Client: The target is the cation transport regulator ChaB from Cyanophyceae, or one domain of it: MDEQGKDKLPSEVTDKLMDGADQIFMAAFKNGQGDGLSREAALQVAWNSIKQGFVRHDDGSWHRKTSPDDRVLGSGVGGSAS

My starting antibody Fv is: VH: QVQLVQSGAEVKKPGASVKVSCKVSGYDIDFLAVHWVRQAPGKGLEWMGGFFNLLNLKIYAQKFQGRVTMTEDTSTDTAYMELSSLRSEDTAVYYCATSTIFTLSGARFDPWGQGTLVTVSS VL: QSVVTQPPSVSAAPGQKVTISCSGSSSNTGSDGVSWYQQLPGTAPKLLIYDNDERESGIPDRFSGSKSGTSATLGITGLQTGDEADYYCGTRDSSTKATVFGGGTKLTVL

Structure prediction before any mutation:
């Protein structure tokens, strides 16, 4: 298939969906379409999936959520919380 | 159906600023990139910039860097474009238009607002 | 002046066919999908074609698009007087991430 009609996240988007968020987004979107959702509904499902597991930083990038204790230390990287 | 309704015509003096609004209905503005395109009388389309709020992606055309600001109010589903230091050559119809996260490339804008005439005269 | 060029005008009689070209470079029309817009007098642009050859919903099949290399083409068959409008191509420049429109083509139906 050429590029016509293909749903693909551009690099400026994937550069802001960190920690595998871009892959989760696309999986949720394709799952929704496979379940017969409209394009709009599949997009909403995909974004809801991101909001469940990821947090938006001030620069617009999305990173994996950590426990509240890890966030108090100012880092989303492998904290002691679980 | 997604619909974009823009604020009314404006008359401004050189040196002033204008802020045009674009209300989105029928879809959550969070899932849209909003673009601003202007057209001077008898001239072609000129892209001014685009903004996708969820990723804080802002791209302004180089010609307008330093003079344009694009913002959104997600509680009212309204996008704004503010152009400062107006000159007579800024007289144009200003359009908002939308794309999705997938259609940030390819200049695939649908729908468009009805346009807002901004006249800059002394 | 636009880095993506279109002929300034084209014309043909009702029922005939026209093509409108859109010529850019490797960083825009050559690397990204091309969209086509119709603008009737006094109205906002209307999306006809996206991704080079995909017709937007509700657009009749007498409108078609194609691309070869850095040149894209809008084809209109069975011309009607209501097709008289300005036509714009648009794409994204991969180096600047900016949208660029062609200069526009005025179609006259004689």
């Amino acid at each position: 298939m050429d590029e016509q009609g293909k749903d693909k996240l551009p690099s400026e988007v994937t550069d802001k969906l960190m920690d595998g968020a871009d892959q989760i987004f696309m999986a949720a979107f394709k799952n929704g379409q496979g379940d017969g959702l409209s394009r709009e509904a599949a997009l909403q499902v995909a974004w809801n999936s991101i909001k469940q597991g990821f947090v938006r930083h001030d620069d617009g990038s999305w990173h994996r959520k950590t426990s509240p204790d890890d966030r108090v230390l100012g880092s989303g990287v492998g904290g002691s919380a679980s | 159906q997604v619909q974009l309704v823009q604020s009314g015509a404006e008359v401004k003096k050189p040196g002033a600023s204008v802020k045009v609004s674009c209300k989105v209905s029928g879809y959550d503005i969070d899932f849209l990139a909003v673009h601003w395109v202007r057209q001077a009388p008898g001239k072609g389309l000129e892209w001014m910039g685009g903004f996708f709020n969820l990723l804080n992606l802002k791209i302004y055309a180089q010609k307008f860097q330093g003079r344009v600001t694009m913002t959104e109010d997600t509680s009212t589903d309204t996008a704004y474009m503010e152009l400062s230091s107006l000159r007579s050559e800024d007289t144009a119809v200003y359009y908002c238009a939308t794309s999705t996260i997938f259609t940030l490339s390819g200049a695939r804008f649908d729908p468009w607002g009805q346009g807002t005439l901004v006249t800059v005269s002394s | 002046q636009s880095v993506v060029t279109q002929p300034p005008s084209v014309s043909a009689a009702p029922g005939q066919k026209v093509t409108i070209s859109c010529s850019g470079s490797s960083s825009n029309t050559g690397s990204d999908g091309v969209s086509w817009y119709q603008q009737l007098p006094g109205t906002a642009p209307k999306l006809l074609i996206y991704d080079n050859d995909e017709r937007e919903s509700g657009i009749p099949d007498r409108f078609s698009g194609s691309k070869s290399g850095t040149s894209a083409t809008l084809g209109i068959t069975g011309l009607q007087t209501g097709d008289e409008a300005d036509y714009y191509c648009g794409t994204r420049d991969s180096s600047t991430k900016a949208t660029v429109f062609g200069g526009g083509t005025k179609l006259t139906v004689l």

What does the site look like?

Consultant: These structures and binding outcomes are all computed, and none comes from an assay. Antibody residues carry HC or LC, for heavy or light chain, and are numbered sequentially along each chain. All other residues are the target's.

The site is largely helical. HC Phe31, HC Phe52, HC Leu54, HC Leu55 and HC Ile101 surround Trp47, while HC Phe102 lies against Leu9, Met26, Phe29 and Leu43. LC Arg92 forms a salt bridge with Glu12, and HC Arg108 sits near the like-charged Arg39.

Client: Does a mutant with HC Tyr27 to Lys, HC Asn56 to Gly and LC Arg92 to Met gain affinity?

Consultant: No, predicted affinity falls. HC Lys27 still touches Glu40, but LC Met92 meets Glu12 without a salt bridge. HC Gly56 grazes less of the target, and HC Leu55 loses its backbone hydrogen bond to Lys16. Either polar loss could matter.

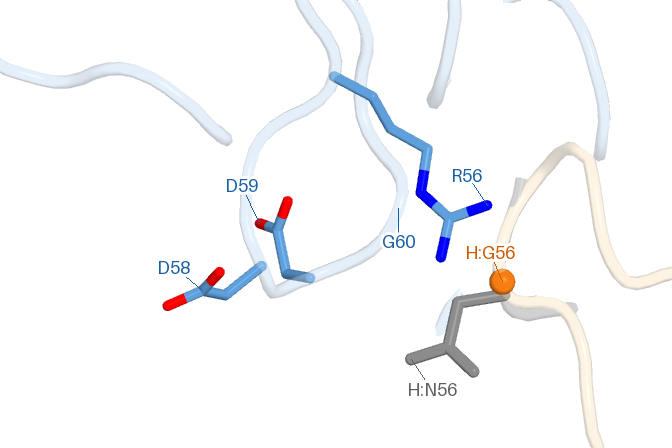
HC Asn56 to Gly near target Arg56, Asp58, Asp59 and Gly60, with the old side chain gray, the new orange and the target blue. Dashes in these pictures mark polar contacts in a single prediction; a bond that most other predictions lack is treated as absent in the text.

Client: What do HC Phe52 to Tyr, HC Leu55 to Tyr and LC Arg92 to Ser do to the strength of the complex?

Consultant: They greatly weaken it in the model, which finds no reliable binding arrangement. Two tyrosines may crowd Trp47, and serine cannot form the Glu12 salt bridge, but both explanations are inferences.

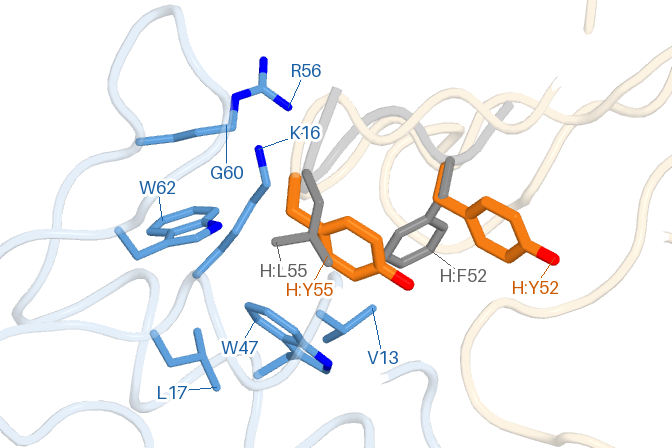
HC Leu55 to Tyr and HC Phe52 to Tyr, with target Val13, Lys16 and Trp47.

Client: How does HC Phe102 to Leu with LC Glu54 to Lys rank against the best design so far?

Consultant: About level in predicted binding, so the starting design stays. Leucine lets go of Lys8 and Met26 but keeps Leu9, Phe29 and Leu43, suggesting an aromatic ring is dispensable. LC position 54 has no lasting contact either way.

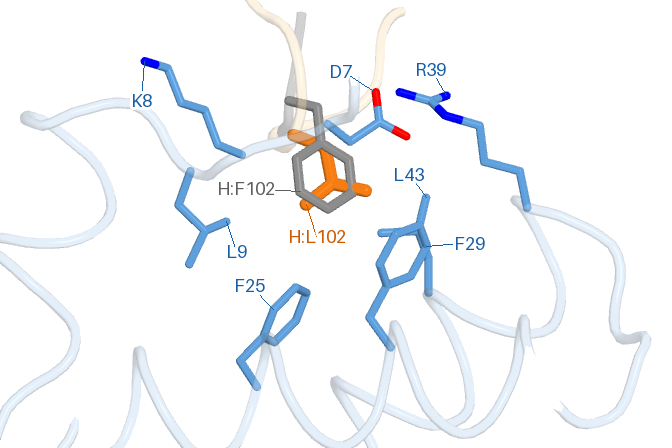
HC Phe102 to Leu, with target Leu9, Phe29 and Leu43.

Client: Gain, loss or no change from HC Asn53 to Asp, HC Phe102 to Leu and HC Thr103 to Asp?

Consultant: A predicted gain, and all three carry forward. HC Asp53 keeps the backbone hydrogen bond to Arg56, and here HC Leu102 retains all of phenylalanine's partners. HC Asp103 turns an unengaged position into a salt bridge with Arg39, despite nearby Asp7. That bridge plausibly helps, though its effect isn't isolated.

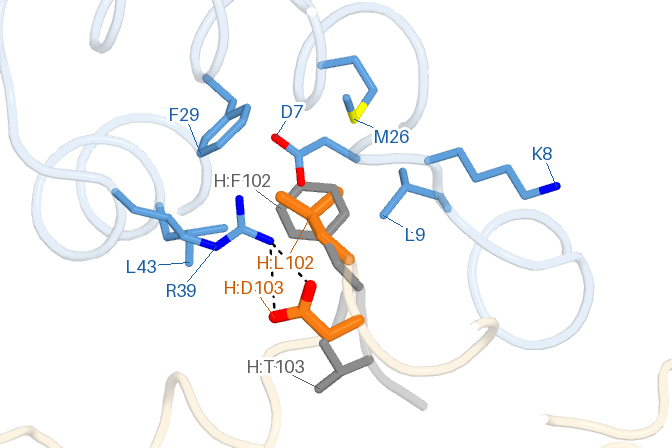
HC Phe102 to Leu and HC Thr103 to Asp, with target Asp7, Phe29, Arg39 and Leu43.

Client: How would you categorise HC Leu57 to Ile with HC Arg108 to Gln?

Consultant: As affinity-reducing in the predictions. Isoleucine adds Val13 to its Glu12 contact, and glutamine removes the like charge beside Arg39. Both look helpful, so the contacts leave this loss unexplained.

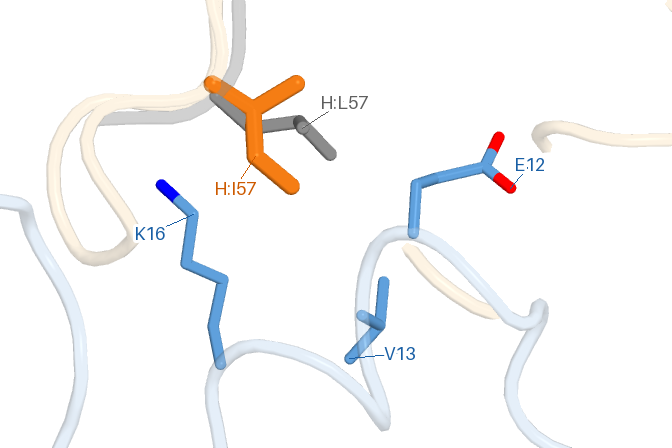
HC Leu57 to Ile, with target Glu12, Val13 and Lys16.

Client: Should I prioritize HC Phe52 to Trp with LC Arg92 to Asn?

Consultant: No, predicted binding falls sharply. Tryptophan still rests on Trp47, and HC Asp30 gains a salt bridge with Lys51, but neutral LC Asn92 abandons Glu12. The lost charge pair or the bulkier ring may be responsible.

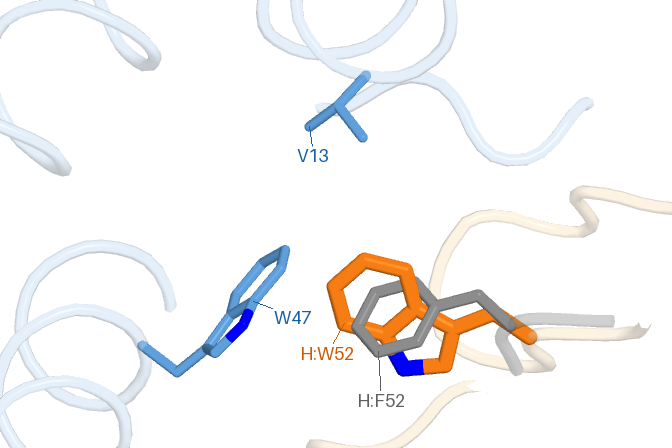
HC Phe52 to Trp, with target Val13 and Trp47.

Client: Do HC Leu55 to Asp, HC Leu102 to Phe and HC Arg108 to Lys improve affinity?

Consultant: No, expected affinity drops steeply, and the antibody shifts. HC Asp55 leaves Val13, Leu17 and Trp47 to pair with Lys51, and HC Phe102 moves onto the vacated patch. HC Lys108 has no stable partner, and HC Leu54 loses its backbone hydrogen bonds. That greasy patch probably suits a charge poorly.

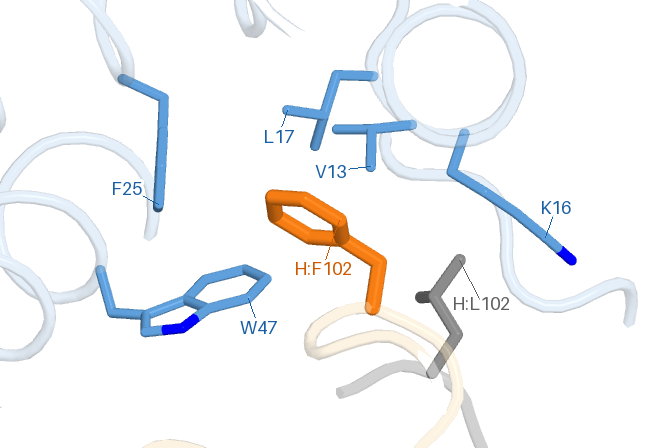
HC Leu102 to Phe near target Val13, Phe25 and Trp47, with the old binder laid onto the new pose.

Client: What happens to the complex with HC Asn56 to Thr and HC Arg108 to Gln?

Consultant: It is predicted to weaken. Threonine keeps the backbone hydrogen bond to Lys16 and adds a hydrogen bond to Arg56, while glutamine again disengages from Arg39. Arginine may have some role these contacts don't reveal.

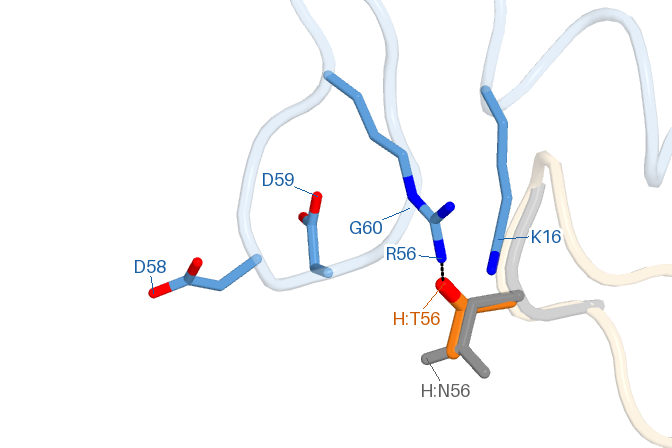
HC Asn56 to Thr, with target Lys16 and Arg56.

Client: Where does HC Asp30 to Glu with LC Gly33 to Asp rank?

Consultant: Above the best design so far in predicted binding, so both are kept. HC Asp30 has no steady partner in that design, whereas the longer glutamate forms a salt bridge with Lys51. LC position 33 stays out of steady contact. Extra reach is the likely explanation, though the replacements come together.

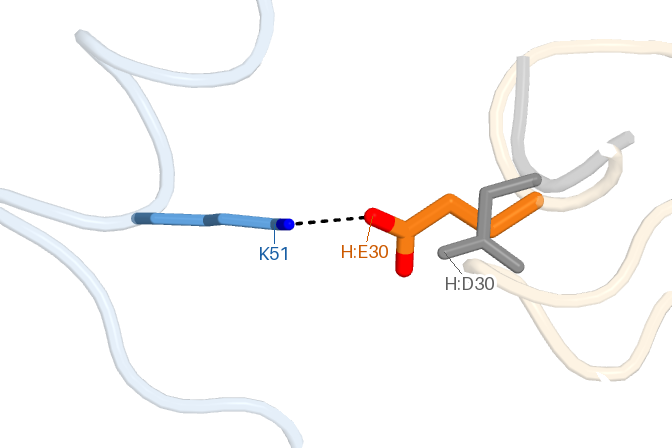
HC Asp30 to Glu, with target Lys51.

Client: Is HC Thr100 to Val with HC Arg108 to Asp a gain or a loss?

Consultant: A large predicted loss. Valine keeps the Leu43 contact, and aspartate turns repulsion from Arg39 into a salt bridge. However, HC Leu55 loses Leu17, HC Ile101 loses Leu9 and HC Leu102 loses Lys8. Looser packing may outweigh the charge pair.

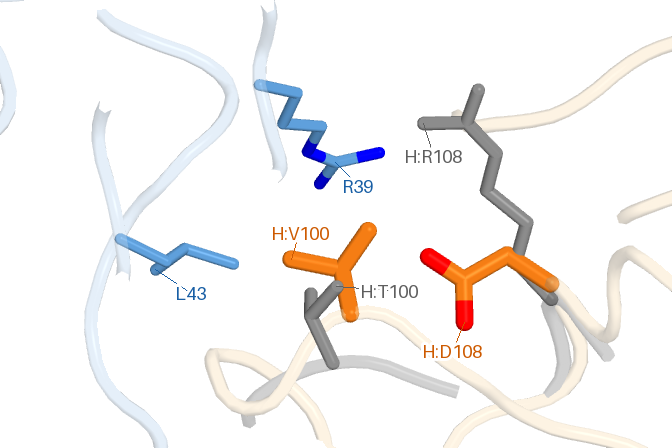
HC Thr100 to Val and HC Arg108 to Asp, with target Arg39 and Leu43.

Client: Which category fits HC Leu54 to Ala, HC Arg108 to Asp and LC Thr96 to Leu?

Consultant: Strongly affinity-reducing, as modelled. Alanine keeps the Trp47 contact and the backbone bond to Trp62, but offers less hydrophobic surface. HC Asp108 pairs with Lys6, and LC position 96 stays unengaged. HC Glu30 leaves Lys51 to join HC Asp53 at Arg56, while packing on Gln44 and Leu17 slips. The new salt bridges apparently don't compensate.

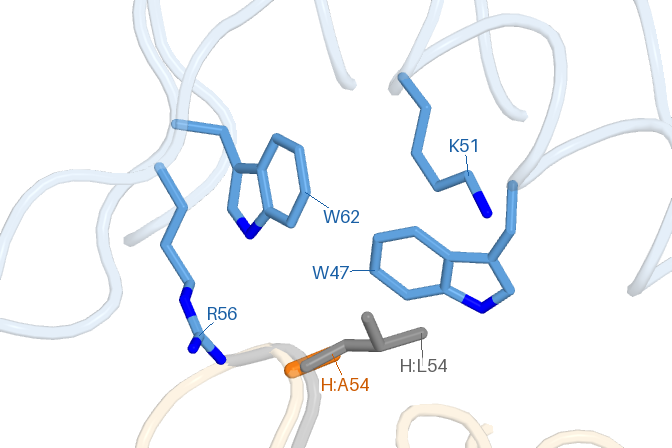
HC Leu54 to Ala, with target Trp47 and Trp62.

Client: Are HC Leu55 to Met, HC Asn56 to Ser and HC Asp103 to Asn worth prioritizing?

Consultant: No, computed binding is much weaker. Methionine keeps leucine's partners and adds Trp62, but serine loses the backbone bond to Lys16. HC Asn103 reduces the Arg39 salt bridge to a hydrogen bond, and HC Leu57 and HC Ile59 leave Glu12. These losses probably outweigh the added packing.

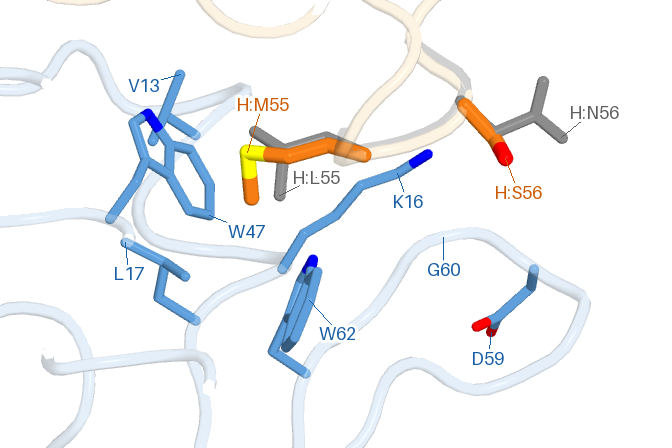
HC Leu55 to Met and HC Asn56 to Ser, with target Lys16, Trp47 and Trp62.

Client: Is affinity higher with HC Glu30 to Arg, HC Leu102 to Phe and HC Arg108 to Lys?

Consultant: No, it is predicted to be far lower. Phenylalanine keeps leucine's partners and adds Arg39, while lysine disengages from Arg39. HC Arg30 replaces attraction to Lys51 with repulsion, making it the clearest suspect.

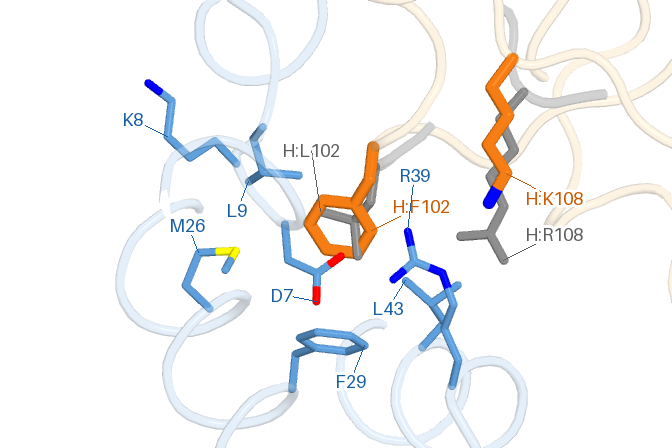
HC Leu102 to Phe and HC Arg108 to Lys, with target Phe29, Arg39 and Leu43.

Client: How do HC Phe31 to His, HC Leu54 to Ile and HC Leu102 to His affect the complex?

Consultant: They weaken it greatly in the prediction. HC His31 trades Gln44 packing for a hydrogen bond to Lys51, and HC Ile54 adds Trp62 packing and a backbone bond to Arg56. But HC His102 retains only Met26 and Phe29, and HC Phe52 and HC Leu55 leave Trp47. Polar histidines seem poorly suited to these hydrophobic surfaces.

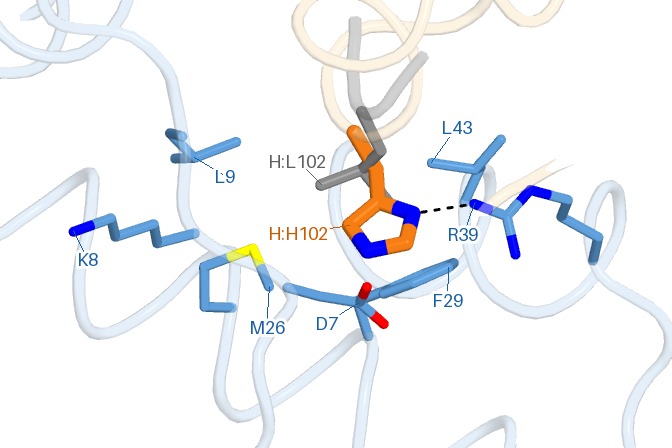
HC Leu102 to His, with target Met26, Phe29 and Leu43.

Client: How would you rank HC Phe31 to Gly, HC Asp53 to Thr and HC Leu102 to Val?

Consultant: Below the best design so far in expected binding. Threonine preserves the backbone bond to Arg56, but glycine gives up Gln44 and Trp47, and valine reaches only Asp7 and Leu43. The smaller residues probably leave the interface underfilled.

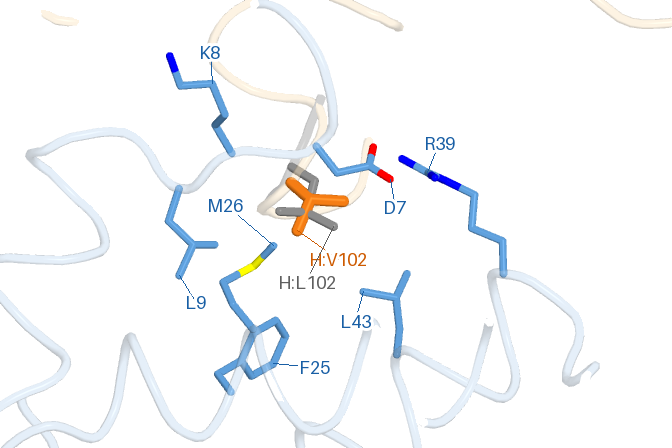
HC Leu102 to Val, with target Asp7, Leu9 and Leu43.

Client: Gain, loss or no change from HC Tyr27 to Ser with HC Leu102 to Tyr?

Consultant: A predicted loss. Serine gives up tyrosine's hydrogen bond to the Glu40 backbone and only brushes Gln44. HC Tyr102 merely skims Leu43, perhaps because its hydroxyl fits poorly where leucine sits.

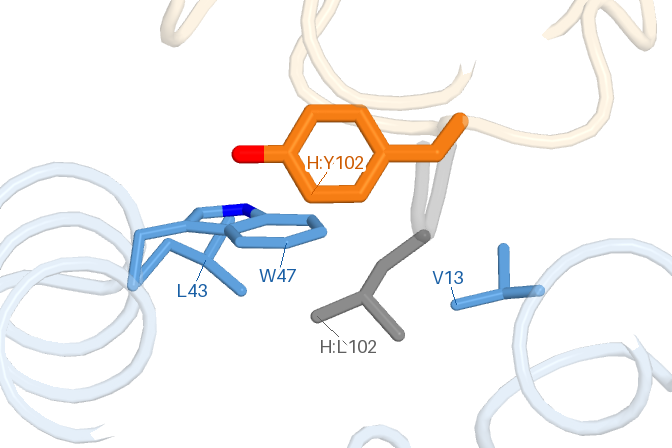
HC Leu102 to Tyr near target Leu43, with the old binder laid onto the new pose.

Client: Which design comes out best overall?

Consultant: The one combining HC Asp30 to Glu, HC Asn53 to Asp, HC Phe102 to Leu, HC Thr103 to Asp and LC Gly33 to Asp. Its predicted binding is far better than the start's, with a confidently modelled interface: VH: QVQLVQSGAEVKKPGASVKVSCKVSGYDIEFLAVHWVRQAPGKGLEWMGGFFDLLNLKIYAQKFQGRVTMTEDTSTDTAYMELSSLRSEDTAVYYCATSTILDLSGARFDPWGQGTLVTVSS VL: QSVVTQPPSVSAAPGQKVTISCSGSSSNTGSDDVSWYQQLPGTAPKLLIYDNDERESGIPDRFSGSKSGTSATLGITGLQTGDEADYYCGTRDSSTKATVFGGGTKLTVL

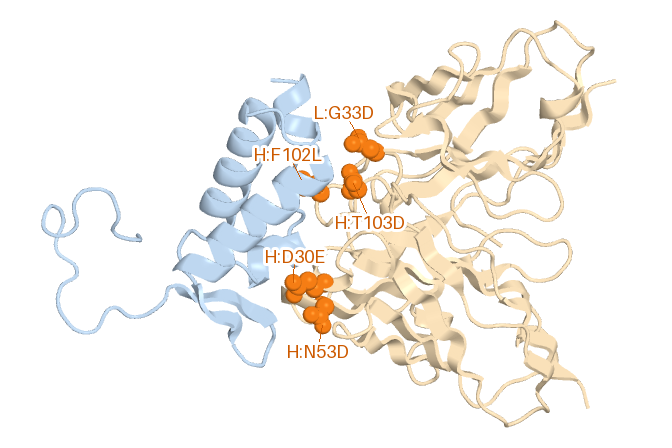
The whole final complex, with the target pale blue, the binder pale orange and side chains that differ from the start as orange spheres.

Client: So what does this target want from a binder?

Consultant: The predictions favor a hydrophobic centre with matched charges around it. HC Phe31, HC Phe52, HC Leu54, HC Leu55 and HC Ile101 cover Trp47, and leucine or phenylalanine at HC 102 fills the Leu9, Phe29 and Leu43 patch. At the rim, they favor acids at HC 30 and HC 103 for Lys51 and Arg39, LC Arg92 for Glu12, and HC Tyr27 for Glu40.

They disfavor shrinking the central side chains or making them polar, enlarging HC Phe52, and removing those salt bridges. Every mutant replacing HC Arg108 also ranks lower, despite its awkward-looking charge. Since replacements always come in groups, these preferences remain inferences.